# Nanobody substitutions at an interface with arsenate reductase

Target, arsenate reductase: MLKKCNLCLFNFLVNFLAMQHIFYLSTCDTCKRILKDIEAPADFILQDIKKDPITAEQLEKMKDLSGSYEALFSRRARLYKERNLKDQQLKEEDYKKLILEHYTFLKRPVIINDQKIFIGNTAKTTQEAKNSIHG

Starting nanobody, numbered sequentially along its chain: ELQLVESGGGLVQAGGSLTVSCAASGFTIRNYLMGWSRQAPGKERELVAGIARSGRTFYADTVKGRFTISRDNAKNTLYLQMNSLKPEDTAMYYCARIEVDRRREHVDLYWGQGTQVTVSG

Predicted starting complex, target first:
Amino acid sequence: MLKKCNLCLFNFLVNFLAMQHIFYLSTCDTCKRILKDIEAPADFILQDIKKDPITAEQLEKMKDLSGSYEALFSRRARLYKERNLKDQQLKEEDYKKLILEHYTFLKRPVIINDQKIFIGNTAKTTQEAKNSIHG
Amino acid sequence: ELQLVESGGGLVQAGGSLTVSCAASGFTIRNYLMGWSRQAPGKERELVAGIARSGRTFYADTVKGRFTISRDNAKNTLYLQMNSLKPEDTAMYYCARIEVDRRREHVDLYWGQGTQVTVSG
Repeated sequence: MLKKCNLCLFNFLVNFLAMQHIFYLSTCDTCKRILKDIEAPADFILQDIKKDPITAEQLEKMKDLSGSYEALFSRRARLYKERNLKDQQLKEEDYKKLILEHYTFLKRPVIINDQKIFIGNTAKTTQEAKNSIHG
Repeated sequence: ELQLVESGGGLVQAGGSLTVSCAASGFTIRNYLMGWSRQAPGKERELVAGIARSGRTFYADTVKGRFTISRDNAKNTLYLQMNSLKPEDTAMYYCARIEVDRRREHVDLYWGQGTQVTVSG
């Protein structure tokens, strides 16, 4: 693995570094301010979820760290009101489907550092993420 | 301008321990993926340990559980603590700055001049 070929080393390092990831929305002023404040190292993967939608695999990793899809779900999305979702008894499968259906249902930013996840835009959460990243 | 200067190598008996150090100048190690490579006589250089900017570490299987990579960002210095040393760990040890080029799908490694570690049985 580490001593054989450069492409093997490249693939190993890319997978190793993928545990450091920020999901954000570039049209969101709050997200941009938070990204600037955090000053994540350049080896963090920054993913604009409108241009590069999250995959089911990515969402499953988020859920494994957060404990639930509901913790990742934004009730502030315009479509939440338009579809009268508050009148429905949403379950975990419903949250998963909605988040994969439209990017606005994912709370943002979502910051993953190793085995820790930081969800949303509060000052407390942002500071906790910053402390985790910069130690 | 960029310099990596390894030190702390020497002769040690099998089963012993040794720490090698790398003083970096011309750049701030906190901002880079750093590692240790080694090269035994007649063998290819191999990366044995690395530390990401976040502080996460990785190791080659041949040294896992015996070697520990660390850094002191205030001193701009990288360390490799080597325990339970074996004669096959005998090699020139090089501090490395590791750069992942996603466009070329390639890893660029920049090394110092090395420090010799010799493990006698």

All structures and binding effects described here come from computation, not measurement.

## CDR2 and CDR3 along the target helix

Trial 1. Does R102Y+R103E reduce the binder's predicted affinity? Binder R102 rests against target F10, while binder R103 has no stable contact.

Prediction: No, affinity seems steady. Y102 touches target F10 and V14, to no evident benefit, and E103 stays free. The starting design remains the current lead.

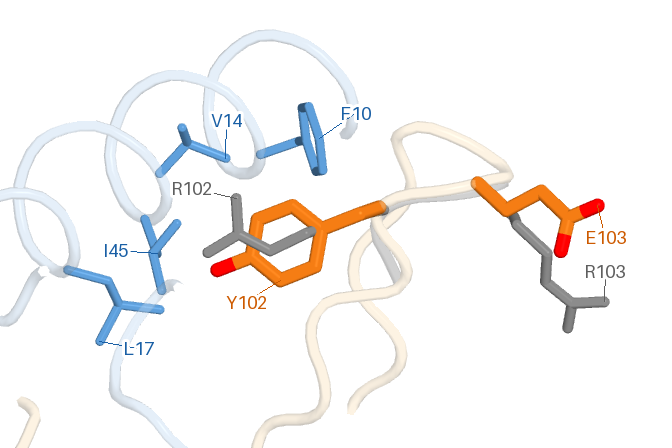
R102Y+R103E near target F10 and V14, with old side chains gray, new ones orange and target residues blue. The close-ups each come from a single predicted structure, whose polar contacts are dashed; the text follows the consensus of the predictions, so the two can differ.

Trial 2. Does S54R+R102Y compromise recognition? Binder S54 hydrogen-bonds to target Q20, and R102 touches target F10.

Prediction: No, recognition is unaffected, and the lead stays. R54 only grazes target D43, while Y102 keeps the F10 contact. The lost hydrogen bond may be dispensable here.

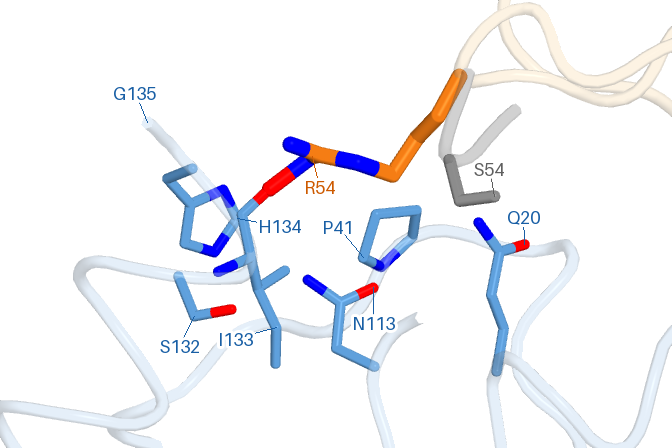
S54R near target Q20 and P41.

Trial 3. Is the V100Y+E105Q variant predicted to bind more strongly? Both original residues touch target F10, and V100 also meets target L13.

Prediction: No, it appears to bind far more weakly and is dropped. No reliable binding arrangement emerges. Tyrosine may be too bulky against the helix, but the two effects cannot be separated.

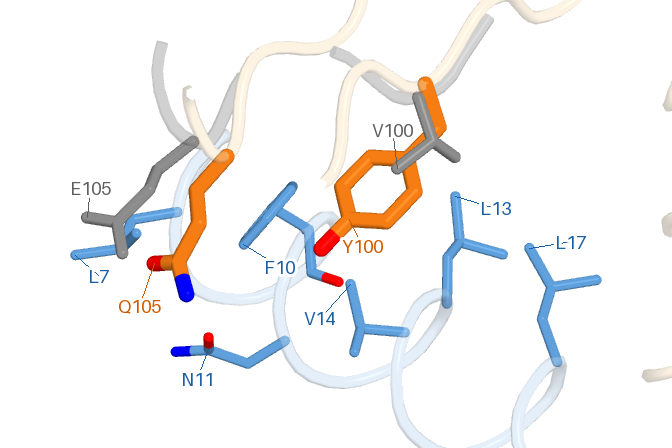
V100Y+E105Q laid onto the earlier design's pose, near target F10 and L13.

Trial 4. Does F58L+D101S help or hurt? Binder F58 nestles among target L2, F12, L13 and F16, whereas D101 only brushes target F10.

Prediction: Hurts greatly, so the lead stays. The variant cannot be placed with confidence. Leucine may fill this hydrophobic cluster less well than an aromatic ring, though D101S could contribute.

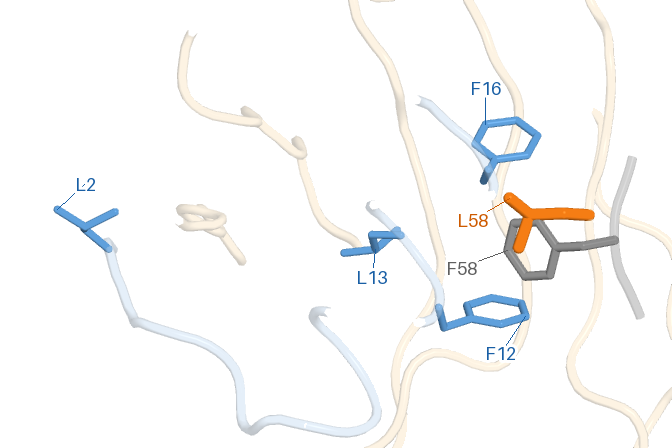
F58L among target L2, F12, L13 and F16.

Trial 5. How does R56G+V107I change modelled affinity? Binder R56 touches target F16 and M19, bonds to the F16 backbone and forms a salt bridge with target D114. Binder V107 meets target L9, F10 and L13, its backbone bonding to target N6.

Prediction: Probably lowers it, and neither substitution is kept. The variant's placement is uncertain. Glycine removes the side chain behind several contacts, and isoleucine might crowd the helix.

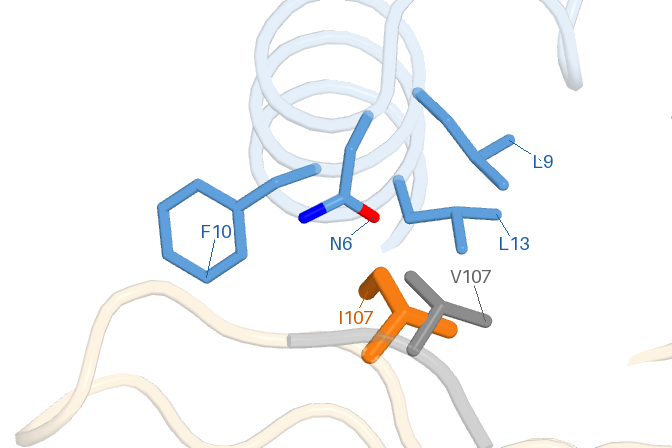
V107I beside target N6, L9, F10 and L13.

## The target loops around D43 and D52

Trial 6. Does R53S+R103E reduce predicted affinity? Binder R53 lies against target P41, A42 and D43, while R103 has no steady partner.

Prediction: No, affinity seems to increase greatly, making this the current lead. S53 hydrogen-bonds to target Q20 and D43, and E103 grazes target K51. Binder N31 and Y32 now reach target A42, and V100 reaches target I45, although R56 loses its salt bridge. Since R103E brought no gain in trial 1, the small serine probably matters more, letting the surfaces settle closer.

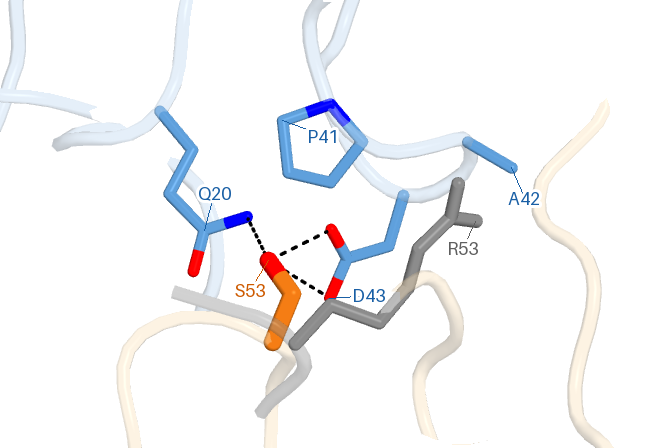
R53S near target Q20, P41, A42 and D43.

Trial 7. Does E105R+L109K compromise recognition? Binder E105 contacts target F10, and L109 skims target L9.

Prediction: No, recognition is unaffected, and the lead is unchanged. R105 adds a contact with target L7, apparently of little value, while K109 remains peripheral.

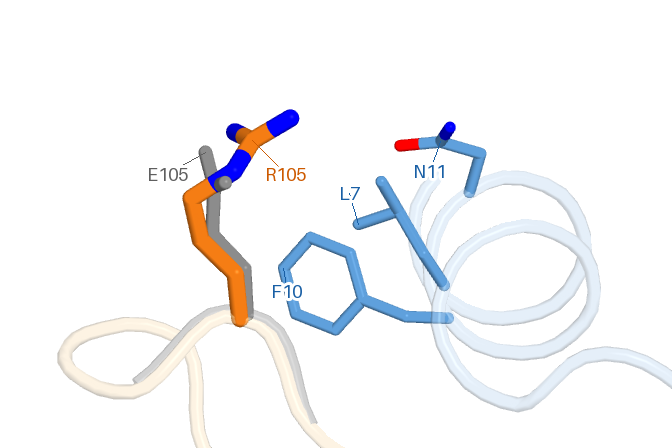
E105R near target L7 and F10.

Trial 8. Is the S53P+H106E variant predicted to bind more strongly? Binder S53 hydrogen-bonds to target Q20 and D43, and H106 to target N6.

Prediction: No, it appears to bind far more weakly and is set aside. P53 touches target A42 and D43 without hydrogen bonds, E106 only brushes target F10, and CDR1 loses contacts. Proline lacks both a hydroxyl and a backbone NH, a plausible cause alongside the lost N6 bond.

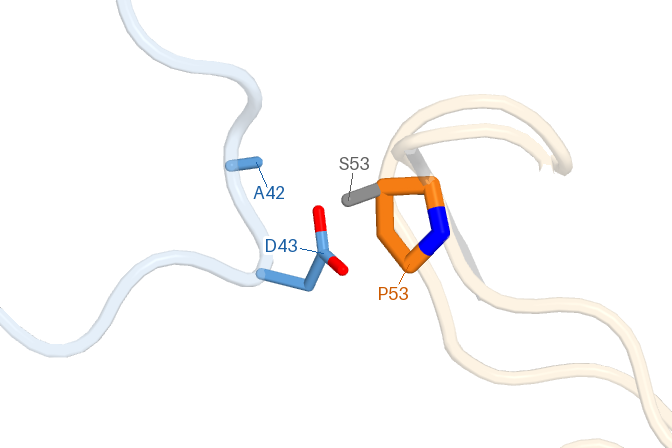
S53P near target A42 and D43, with the old binder laid onto the new pose.

Trial 9. Does R102Y+E105R help or hurt? In the current lead, R102 hydrogen-bonds to target Q47 and pairs with target D52, while E105 touches target F10.

Prediction: Helps, and this becomes the current lead. Y102 lies against target F10, V14, I45, Q47 and D52, hydrogen-bonding to target Q47 and Q58. R105 takes over the D52 salt bridge, and binder E103 pairs with target K51. Both substitutions appeared in neutral trials, so the gain may depend on their pairing or on the fit established in trial 6.

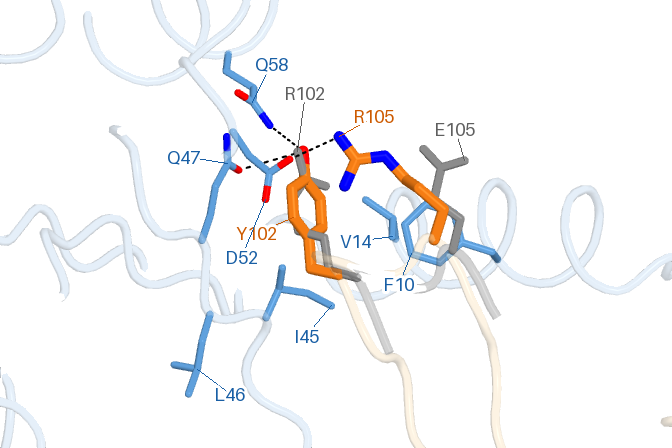
R102Y+E105R near target F10, I45, Q47, D52 and Q58.

## The surface between target F10 and Q47, and its surroundings

Trial 10. How does V100L+Y102H change computed affinity? Binder V100 touches target F10, L13 and I45, while Y102 spans the target's helix and strand.

Prediction: Probably lowers it, so the lead stays. L100 trades target I45 for V14. H102 retains only target F10 and I45, and R105 loses its salt bridge. Histidine may be too short to replace tyrosine, though leucine could also disturb the fit.

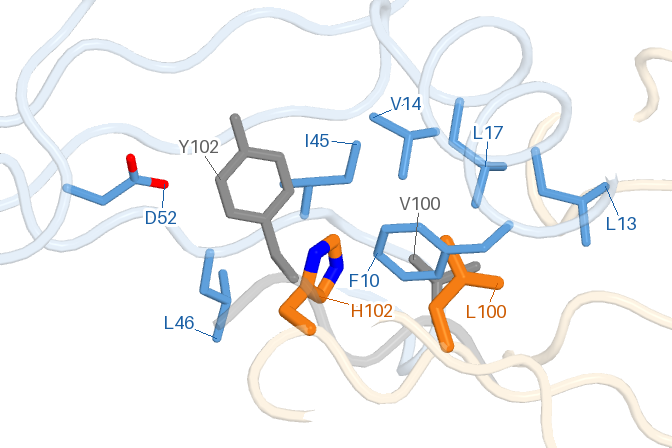
V100L+Y102H near target F10, L13, V14 and I45.

Trial 11. Does T57L+I98V reduce predicted affinity? Binder T57 and I98 lightly brush target F16 and L13, respectively.

Prediction: No, affinity seems steady, and neither substitution is carried forward. Both replacements remain marginal contacts, which probably explains the tolerance.

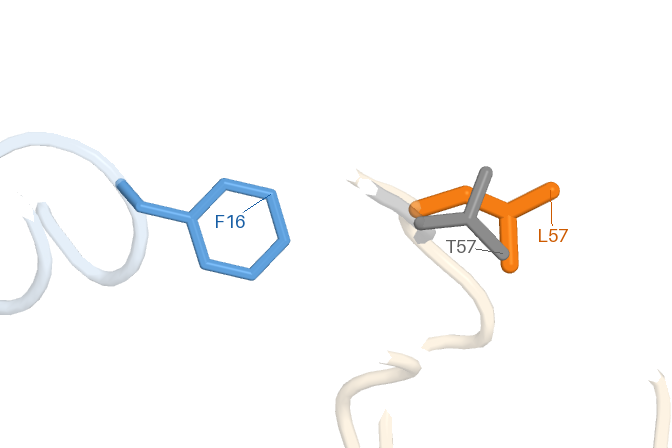
T57L beside target F16.

Trial 12. Does N31F+V100W compromise recognition? Binder N31 makes backbone hydrogen bonds with target A42 and D43, and V100 sits against target F10, L13 and I45.

Prediction: Yes, recognition is compromised, and the lead stands. W100 adds target V14 and L17, while F31 touches target P41 but loses the D43 bond. The bulky rings may gain contact at the expense of a close fit.

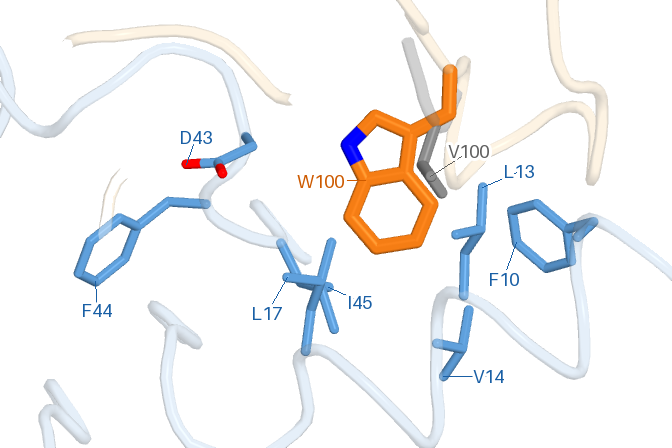
V100W among target F10, L13, V14, L17 and I45.

Trial 13. Is the E99D+Y102R variant predicted to bind more strongly? Binder E99 has no lasting contact, whereas Y102 packs broadly and bonds to target Q47 and Q58.

Prediction: No, it appears to bind more weakly and is dropped. R102 bonds to target Q47 and D52 but gives up target V14, I45 and Q58, and R105 loses its salt bridge. With D99 still free, losing tyrosine is the likelier cause.

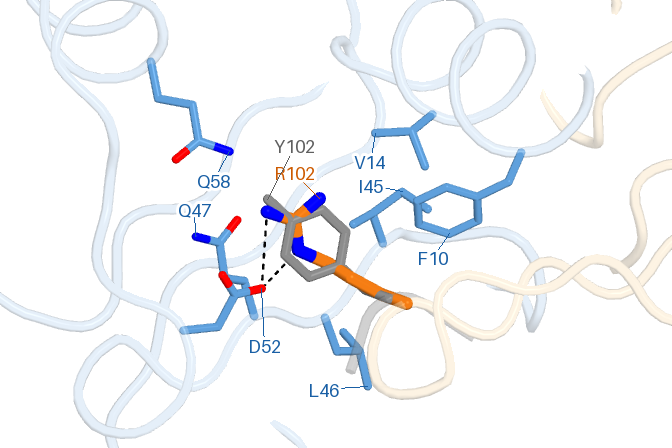
Y102R near target F10, Q47, D52 and Q58.

Trial 14. Does R105H+V107T help or hurt? Binder R105 touches target F10 and pairs with target D52, while V107 covers target L9, F10 and L13.

Prediction: Neither, so the lead stays. H105 keeps target F10, and T107 keeps target L9 and its backbone bond to target N6. The lost salt bridge and packing seem dispensable here.

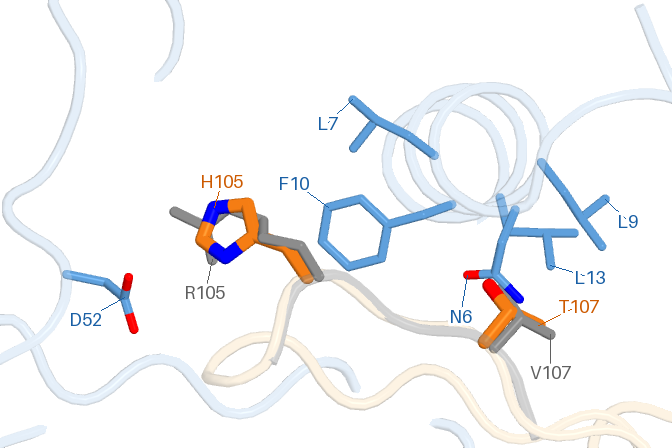
R105H+V107T near target N6, L9, F10 and D52.

Trial 15. How does Y102R+R105P change expected affinity? Both original residues contact target F10 and D52, with Y102 also bonding to target Q47 and Q58.

Prediction: Probably lowers it, and the variant is discarded. R102 touches target I45 and pairs with target D52, P105 retains target F10, and V100 loses target I45. Tyrosine's contacts are probably missed, and proline may also reshape the loop.

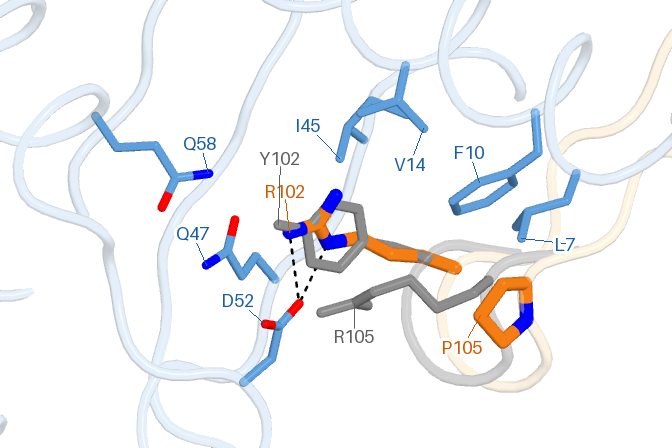
Y102R+R105P near target F10, I45 and D52.

Trial 16. Does S53D+Y102D reduce predicted affinity? Binder S53 bonds to target Q20 and D43, and Y102 to target Q47 and Q58.

Prediction: Yes, affinity seems to decrease sharply, so the lead holds. D53 puts a negative charge beside target D43, D102 scarcely reaches target F10, and binder N31 loses its backbone bonds. Repulsion and lost aromatic packing probably both contribute.

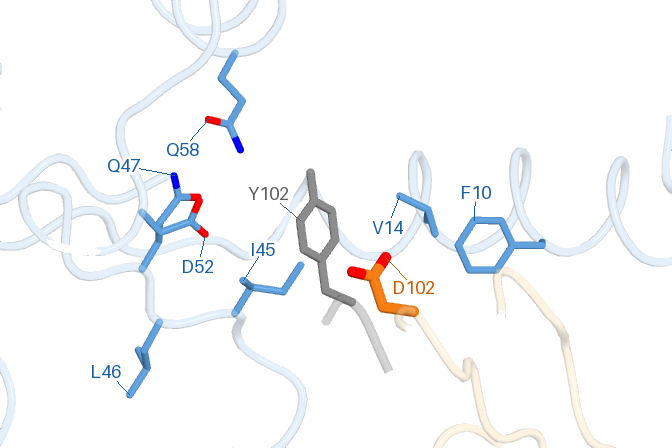
Y102D near target F10, Q47 and D52.

Trial 17. Does Y102V+E103R compromise recognition? Binder Y102 stretches from target F10 to Q47, and E103 pairs with target K51.

Prediction: Yes, recognition is compromised, and neither substitution is kept. V102 touches only target I45, R103 finds no steady partner, and R105 loses its salt bridge. Valine's short reach and the charge reversal are both plausible causes.

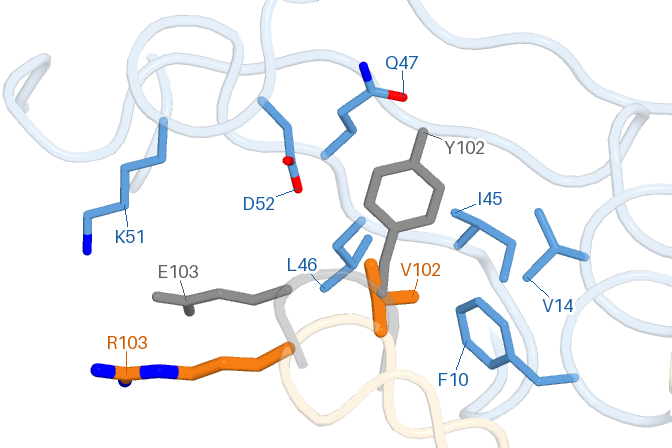
Y102V+E103R near target I45, K51 and D52.

Trial 18. Is the A52L+Y102H variant predicted to bind more strongly? Binder A52 rests on target F16, while Y102 bonds to target Q47 and Q58.

Prediction: No, it appears to bind more weakly, leaving the lead unchanged. L52 shifts to target L17, and binder S53 and R56 lose hydrogen bonds to target Q20 and F16. H102 bonds to target D52 in place of tyrosine's partners. Leucine may displace CDR2 while histidine fills its site less completely.

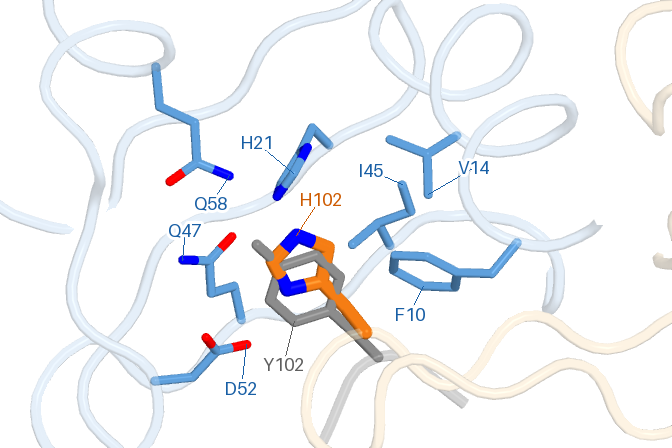
Y102H near target F10, I45, Q47 and D52.

## The whole interface

The best design is the trial 9 variant, carrying R53S+R102Y+R103E+E105R, and it is predicted to bind far better than the starting nanobody.

Final sequence: ELQLVESGGGLVQAGGSLTVSCAASGFTIRNYLMGWSRQAPGKERELVAGIASSGRTFYADTVKGRFTISRDNAKNTLYLQMNSLKPEDTAMYYCARIEVDYERRHVDLYWGQGTQVTVSG

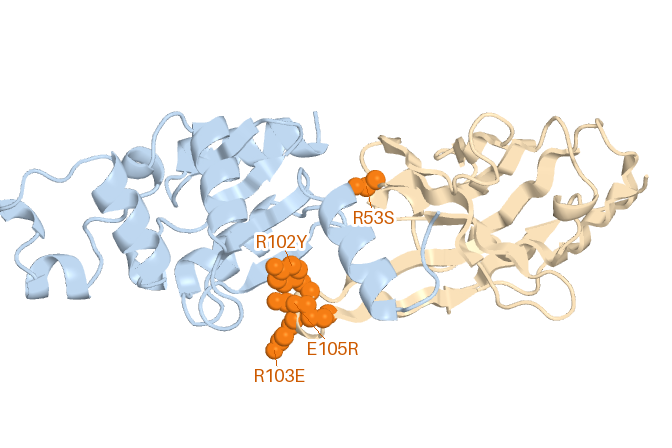
The final complex, with the target pale blue, the binder pale orange and the substituted side chains as orange spheres.

The predictions favor hydrophobic cover for the target helix around F10, L13 and F16, with an aromatic ring at binder position 58 and compact side chains at 52 and 100. They favor a small hydrogen-bonding serine at binder position 53, facing target Q20 and D43, and tyrosine at 102, combining broad packing with bonds to target Q47 and Q58. Binder E103 and R105 complement target K51 and D52, although the latter salt bridge appears optional.

Because substitutions come in pairs, these preferences are inferences. In the binder, the predictions argue against extra bulk at 100, proline or negative charge at 53, replacing Y102, and stripping the contacts of R56, F58 or H106.